The target is a polymorphic toxin type 50 domain-containing protein from Pseudomonadota.

Target sequence: MPSENAENGLGDKNSSVIKINKGQQNKHIEGTNEFKTAGSSGDIRSIINVSPDSLLPKVGTGEQVGNIKVGLPGSKERVDFGKVIGNFVDKDTGQAIPTTRGIVHYGKNGVHIVPSRPK

Starting minibinder sequence: VSFMSEEEWEAAMREYEAPFEELVRELRARGASKEEIKAAVAAAVQKDMEKGSDGEPLDPDEIEIYSAVLRRILR

Modelled complex:
Amino acid sequence: MPSENAENGLGDKNSSVIKINKGQQNKHIEGTNEFKTAGSSGDIRSIINVSPDSLLPKVGTGEQVGNIKVGLPGSKERVDFGKVIGNFVDKDTGQAIPTTRGIVHYGKNGVHIVPSRPK
Amino acid sequence: VSFMSEEEWEAAMREYEAPFEELVRELRARGASKEEIKAAVAAAVQKDMEKGSDGEPLDPDEIEIYSAVLRRILR
């Protein structure tokens, strides 16, 4: 058996794994280097207060935002997670508003979840 | 980790680009210049990307799509 390509041609569910893109997600977690770097550049960011991995079961259940089909890199969906996940931070006022809603950003290296304006 | 195949990505990009290609055709029919078409397409793509952003910068995957659309439609 010189070839190690034993499972070719089978599309199944276990070949599709949604995971958190830590580098992008960390921009929304207080205390991370990525968050500090964004703050040093003057970017005001909404802040997630729960484990991002805990939100993965609801990824894919929201409503598409924008015109890119949900699930594809660059696509977005708004999900109501049913519990407060963090603060939406208004860029004009700096006001932090607790929210149950987030925008799931899909990318080549995973998803990241940004708290979204409540309602 | 396995994600979207190159073929699936290309098909998704063609679907995404279709309304912008239609915009280009309409503007050409009206006699718009190359520069006017470029500006209109860039504005339309950015408007779509800003949906749901709440004023946050585009992430790298969004920037890649923005750049790819402009290159493909405008040459």
């Amino acid at each position: 058996m010189p070839s190690e390509n034993a499972e070719n041609g089978l599309g199944d569910k276990n070949s599709s794994v949604i995971k958190i893109n830590k580098g992008q997600q960390n921009k929304h977690i207080e205390g991370t280097n990525e968050f500090k770097t964004a703050g040093s550049s003057g970017d005001i960011r909404s802040i997630i207060n729960v484990s991002p991995d805990s939100l993965l079961p609801k990824v894919g259940t929201g409503e598409q935002v924008g015109n890119i089909k949900v699930g594809l890199p660059g696509s977005k969906e708004r999900v109501d997670f049913g519990k407060v996940i963090g603060n939406f931070v208004d860029k004009d006022t700096g006001q932090a508003i607790p929210t149950t809603r987030g925008i799931v950003h899909y990318g080549k290296n995973g998803v990241h979840i940004v708290p979204s304006r409540p309602k | 980790v396995s994600f979207m195949s190159e073929e699936e990505w290309e098909a998704a990009m063609r679907e995404y680009e279709a309304p912008f290609e239609e915009l280009v055709r309409e503007l050409r029919a009206r006699g718009a210049s190359k520069e006017e078409i470029k500006a209109a397409v860039a504005a339309a793509v950015q408007k779509d990307m800003e949906k749901g952003s709440d004023g946050e910068p585009l992430d790298p995957d969004e920037i890649e799509i923005y750049s790819a659309v402009l290159r493909r439609i405008l040459r």

All structures and outcomes here are model predictions, not experimental measurements.

## Candidate 1

Carrying Gly55Ile, the binder is predicted to interact far more weakly than the starting design, which remains the incumbent. Its loop residue Gly55 only grazes target Lys91, yet with isoleucine no reliable complex emerges. The loop may need glycine's flexibility or small size.

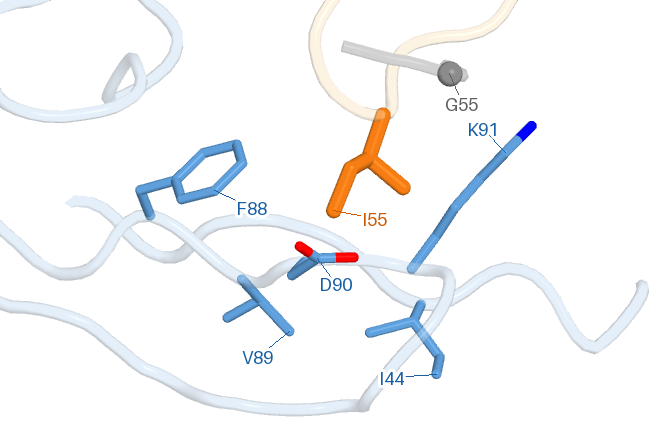
Gly55Ile is shown with the old side chain gray, the new one orange, and target residues including Phe88 and Lys91 blue. In every panel, a dashed line is a polar contact in that particular model; the text counts only contacts that most of the models share.

## Candidate 2

With Asp59Gly, Pro60Asn and Asp61Gly, the modelled grip is far worse. Binder Asp59 hydrogen-bonds to target His105, Pro60 rests on target Gln24, and Asp61 bonds to the backbone of target Lys108. The replacements lose all of this, and the glycines may also loosen the start of helix 3.

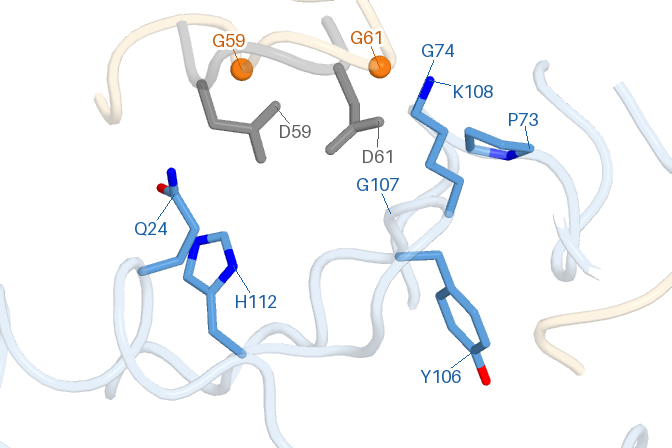
Asp59Gly and Asp61Gly appear with target Gln24, Lys108 and His112.

## Candidate 3

The predicted effect of Asp48Asn, Asp54Gln and Asp59Thr on binding is unfavorable. Binder Gln54 gains hydrogen bonds to the target backbone at Pro115 and Arg117, but Asn48 stops bonding to target Asn67, and Thr59 to target His105. The losses apparently outweigh the gain.

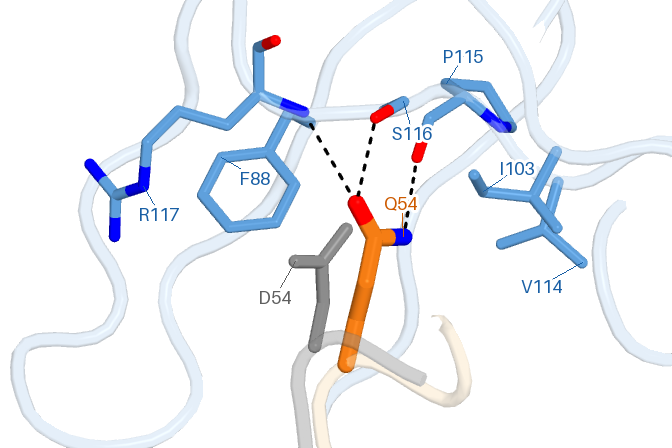
Asp54Gln appears with target Phe88, Pro115, Ser116 and Arg117.

## Candidate 4

Against the incumbent, Asp48Gln, Gly52Ala and Asp54Lys lose heavily on predicted binding, leaving the binder's placement uncertain. The edits remove aspartates that hydrogen-bond to target Asn67 and Ser116 and may stiffen a loop; any of these changes could be responsible.

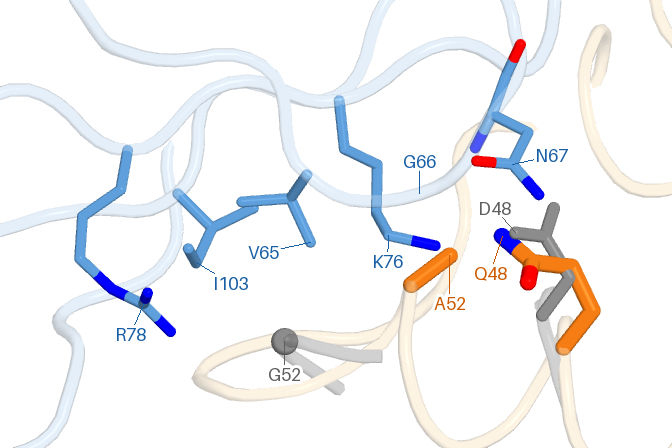
Asp48Gln and Gly52Ala are overlaid on the earlier pose, with target Asn67, Lys76 and Arg78.

## Candidate 5

Per the model, Val1Gln, Asp59Asn and Ile65Phe probably boost affinity, making this the incumbent. Binder Asn59 keeps aspartate's shape, its bond to target His105 and its packing on target His112, without the charge. Binder Phe65 still meets target Ile68 but leaves Gly74, and position 1 has no stable partner before or after. Contacts elsewhere are lost, so the gain has no evident explanation.

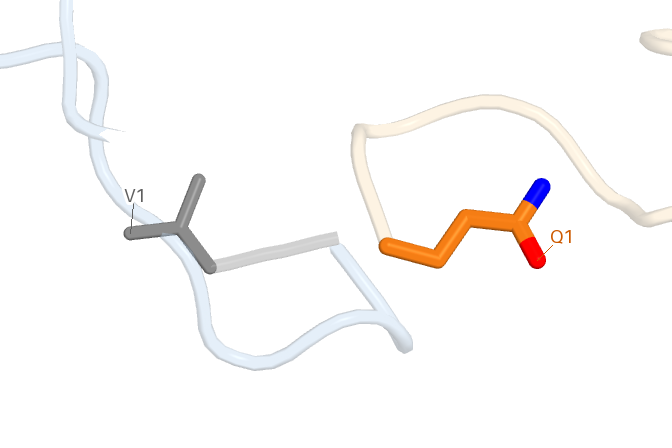
Val1Gln appears with the old binder overlaid on the new pose and no target residue nearby.

## Candidate 6

Carrying Asp54Tyr, Asn59Asp and Glu62Val, the binder forms a far weaker predicted interaction. Its Tyr54 loses aspartate's hold on target Phe88, Ser116 and Arg117. Binder Val62 cannot reproduce glutamate's salt bridge to target Lys76 or hydrogen bond to target His105. Even the restored Asp59 now only skims His105, suggesting that its bond depends on its surroundings.

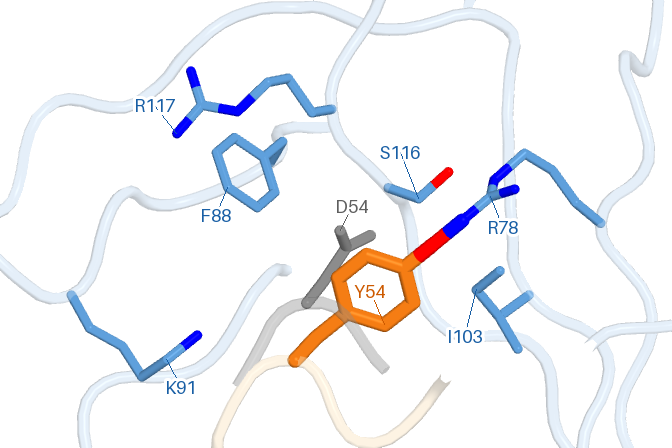
Asp54Tyr appears with target Arg78, Phe88, Lys91 and Ser116.

## Candidate 7

With Tyr16Pro, Asp61Glu and Glu62Asp, the binder is expected to grip far worse, and it shifts position. Its Pro16 abandons target Asn67 and Ile68 and probably distorts helix 1. The acidic swaps preserve charge but alter reach: binder Glu61 bonds to target Asn109 instead of Lys108, while Asp62 misses target Lys76 and His105.

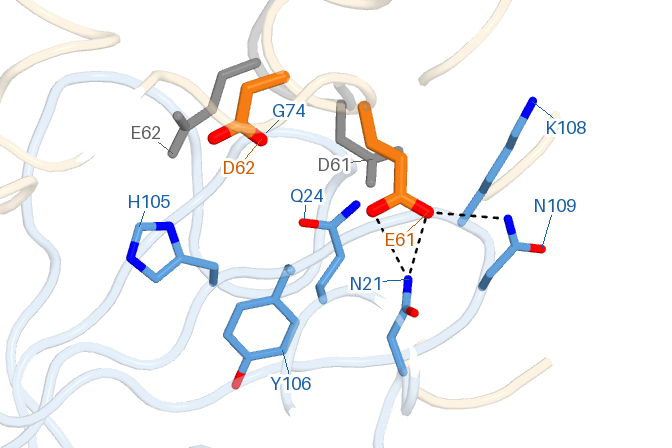
Asp61Glu and Glu62Asp appear with target His105, Lys108 and Asn109.

## Candidate 8

The computed effect of Asp54Gln, Glu62Leu and Glu64Phe is strongly unfavorable, with no dependable binding geometry. Hydrophobic side chains cannot replace the salt bridges from binder Glu62 and Glu64 to target Lys76 and Lys108, though no edit can be singled out.

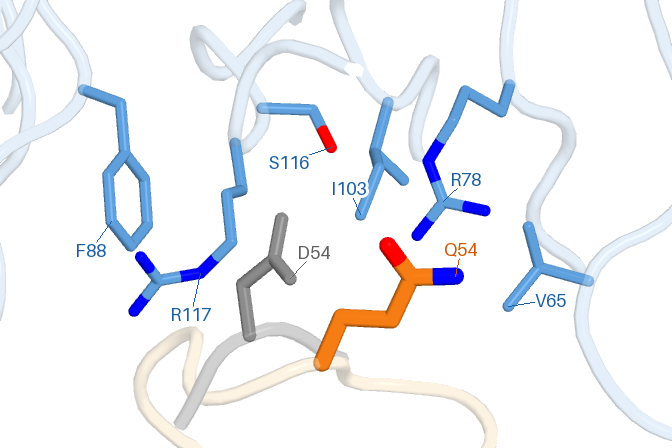
Asp54Gln is overlaid on the earlier pose, with target Phe88, Ser116 and Arg117.

## Candidate 9

Against the incumbent, Asn59Gln loses by a wide margin on predicted binding. Glutamine still leans on target His112 but no longer hydrogen-bonds to target His105. The amide is the same, so the extra methylene probably carries it out of register.

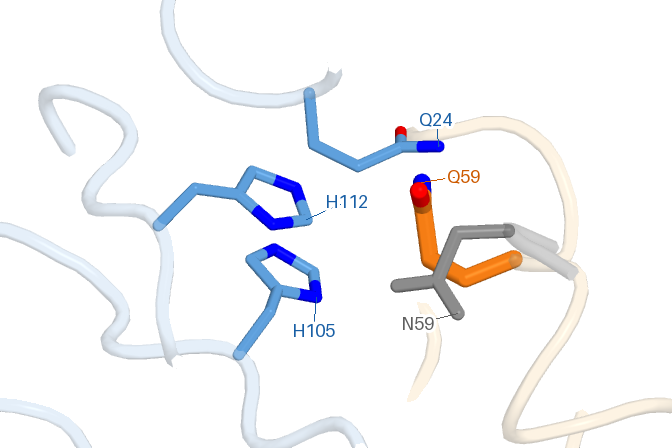
Asn59Gln appears with target Gln24, His105 and His112.

## Candidate 10

Per the model, Tyr16Gln sharply lowers affinity. Tyrosine lies across target Asn67 and Ile68, whereas glutamine meets only Asn67. The binder shifts, gaining some polar contacts while its Trp9 and Ala12 leave target Leu72. The aromatic ring seems to seat helix 1 on this hydrophobic patch.

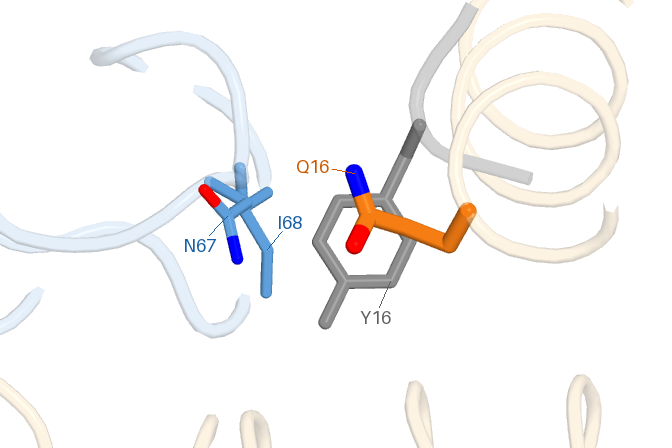
Tyr16Gln appears with target Asn67 and Ile68.

## Candidate 11

Carrying Ser67Asp, the binder forms a stronger predicted interaction and becomes the incumbent. This helix 3 position has no lasting target contact with either side chain, so the effect is presumably indirect. Elsewhere, binder Asp48 regains its bond to the backbone of target Asn67, and the backbone of binder Lys51 bonds to target Lys76, although binder Glu62 loses its salt bridge.

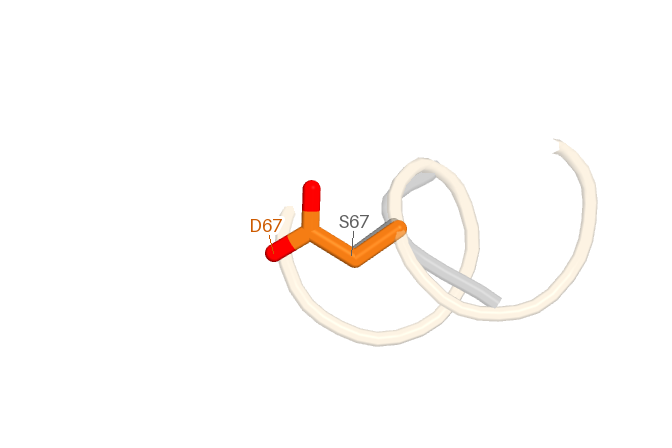
Ser67Asp appears with no target residue close enough to draw.

## Candidate 12

With Tyr16Asn, Glu56Ala and Pro60Thr, the modelled grip is far worse. Binder Asn16 trades ring packing for a hydrogen bond to the backbone of target Asn67, and helix 1 again leaves target Leu72. Binder Ala56 forfeits a salt bridge with target Arg45, while position 60 stays marginal. A hydrogen bond seems a poor substitute for the ring.

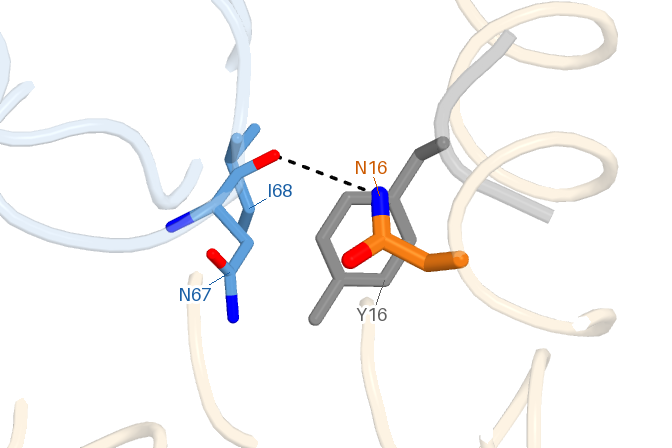
Tyr16Asn appears with target Asn67 and Ile68.

## Candidate 13

The predicted effect of Gln1Val, Lys51Ala and Phe65Glu is strongly unfavorable. In the incumbent, Gln1 now hydrogen-bonds to the target backbone at Val17 and Lys108. These bonds vanish as the binder shifts, as does the link from its position 51 to target Lys76. Binder Glu65 leaves target Ile68, plausibly because a carboxylate suits that nonpolar surface poorly.

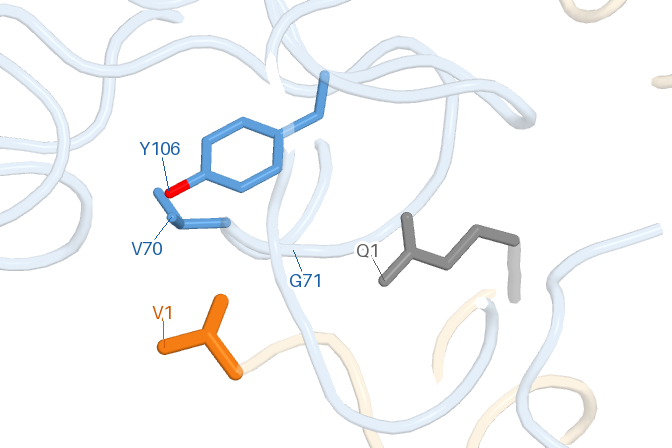
Gln1Val appears with target Val70, Gly71 and Tyr106, the old binder overlaid on the new pose.

## Candidate 14

Against the incumbent, Ala12Leu, Glu50Pro and Asp61Ala lose badly on computed binding, and the model cannot place the binder reliably. Leucine may crowd target Lys69 and Leu72, proline may disrupt binder helix 2, and alanine lacks the carboxylate to bond with the backbone of target Lys108.

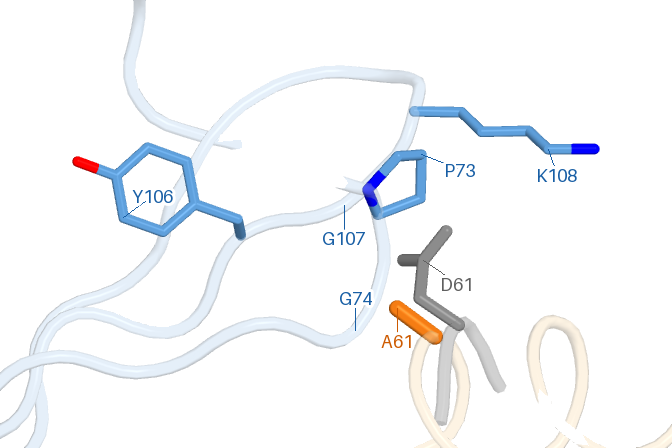
Asp61Ala appears with target Pro73, Gly107 and Lys108.

## Candidate 15

Per the model, Phe3Tyr, Trp9Glu and Glu62Gln probably raise affinity, and all pass into the incumbent. Where binder Phe3 meets only target Ile18, Tyr3 also reaches target Gly71, Tyr106 and Val111 and hydrogen-bonds to the backbone of Gly107. Binder Glu9 still touches target Leu72, while Gln62 keeps target Gly74 but drops the His105 bond. Tyrosine's hydroxyl is an attractive explanation, though it is not tested alone.

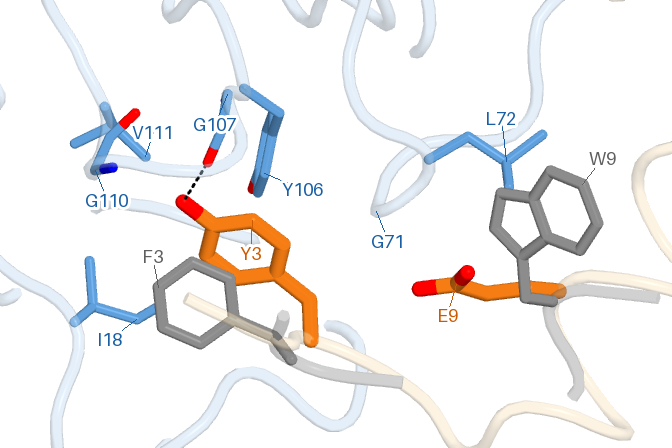
Phe3Tyr and Trp9Glu appear with target Ile18, Leu72, Tyr106 and Gly107.

## Candidate 16

Carrying Ala12Glu, Glu56Gln and Asp61Lys, the binder has a far weaker predicted interaction and no trustworthy pose. The edits put a charge beside target Leu72, neutralize the partner of target Arg45, and bring a lysine toward target Lys108. Crowding, lost attraction and repulsion could each contribute.

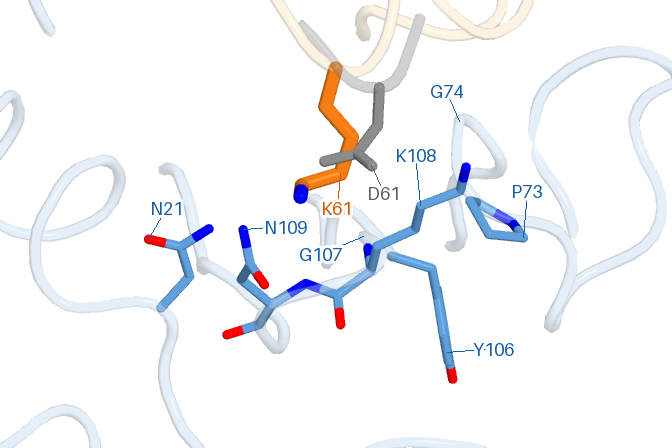
Asp61Lys is overlaid on the earlier pose, with target Pro73, Gly107 and Lys108.

## Candidate 17

With Tyr3Lys, Glu56Lys and Gln62Arg, the expected grip is far worse, and no convincing complex forms. The binder loses the ring that meets target Ile18 and Tyr106, and its new positive charges may repel target Arg45 and Lys76.

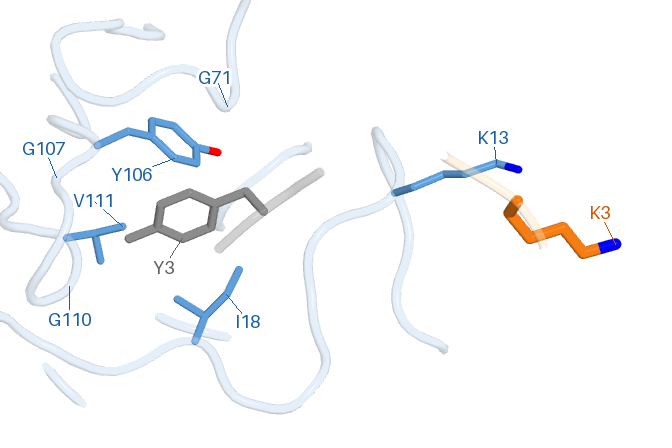
Tyr3Lys is overlaid on the earlier pose, with target Ile18, Tyr106 and Val111.

## Candidate 18

The computed effect of Tyr16Phe, Lys51Ala and Gln62Ala is unfavorable. Binder Phe16 preserves the packing on target Asn67 and Ile68, and Ala51 still bonds to target Lys76 through its backbone. However, binder Ala62 scarcely reaches target Gly74, and binder Met49 loses target Ile68 and Lys76, which may account for the decline.

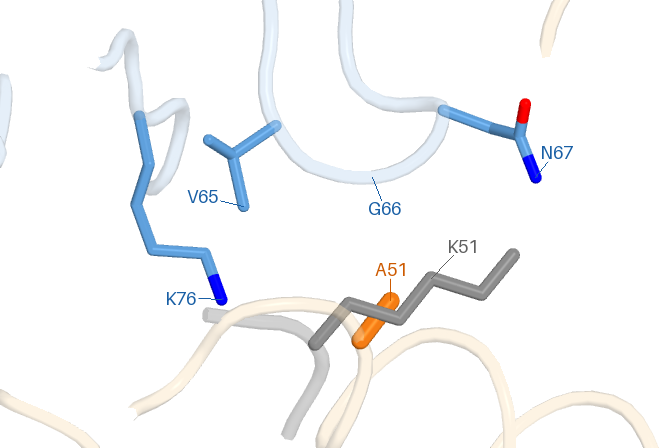
Lys51Ala appears with target Val65, Gly66, Asn67 and Lys76.

## Candidate 19

Against the incumbent, Glu64Lys likely ties on predicted binding and is not carried forward. The salt bridge to target Lys108 disappears, and lysine finds no regular partner. That bridge apparently contributes little, as is common for ion pairs exposed to water.

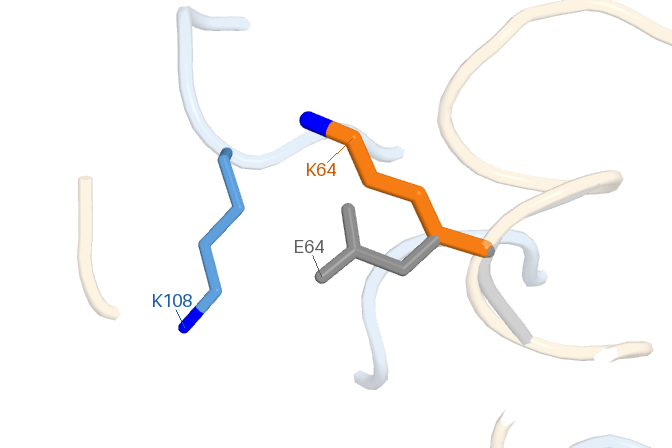
Glu64Lys appears with target Lys108.

## What the predictions favor

The best design is candidate 15, predicted to bind far better than the start and with a confidently modelled interface. It carries Val1Gln, Phe3Tyr, Trp9Glu, Asp59Asn, Glu62Gln, Ile65Phe and Ser67Asp.

Final sequence: QSYMSEEEEEAAMREYEAPFEELVRELRARGASKEEIKAAVAAAVQKDMEKGSDGEPLNPDQIEFYDAVLRRILR

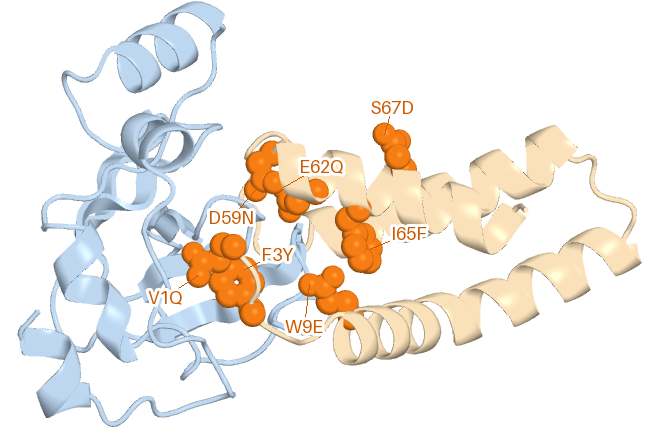
The final complex shows the target in pale blue and the binder in pale orange, with side chains that differ from the start as orange spheres.

Single edits give the firmest guidance. The predictions favor an aromatic ring at binder position 16 against target Asn67 and Ile68, a short polar side chain such as asparagine at 59 for target His105, glycine at 55, and aspartate at binder position 67, outside the interface.

Combined edits suggest the rest. For packing, they favor binder Tyr3 against target Ile18 and Tyr106, a small residue at 12 beside target Leu72, and a hydrophobic one at 65 on target Ile68. For polar contacts, they favor binder Gln1 along the target backbone, and Asp48, Glu56 and Asp61 facing target Asn67, Arg45 and Lys108, respectively. Binder Asp54 stays beside target Phe88, and glutamate or glutamine fits at 62, while the salt bridge from 64 appears dispensable.

The predictions argue against removing the rings at binder positions 3 and 16, enlarging the loop glycines, adding prolines to helices, or putting positive charge at 54, 56, 61 or 62. Even a conservative edit deserves caution when it changes the reach of a hydrogen-bonding side chain.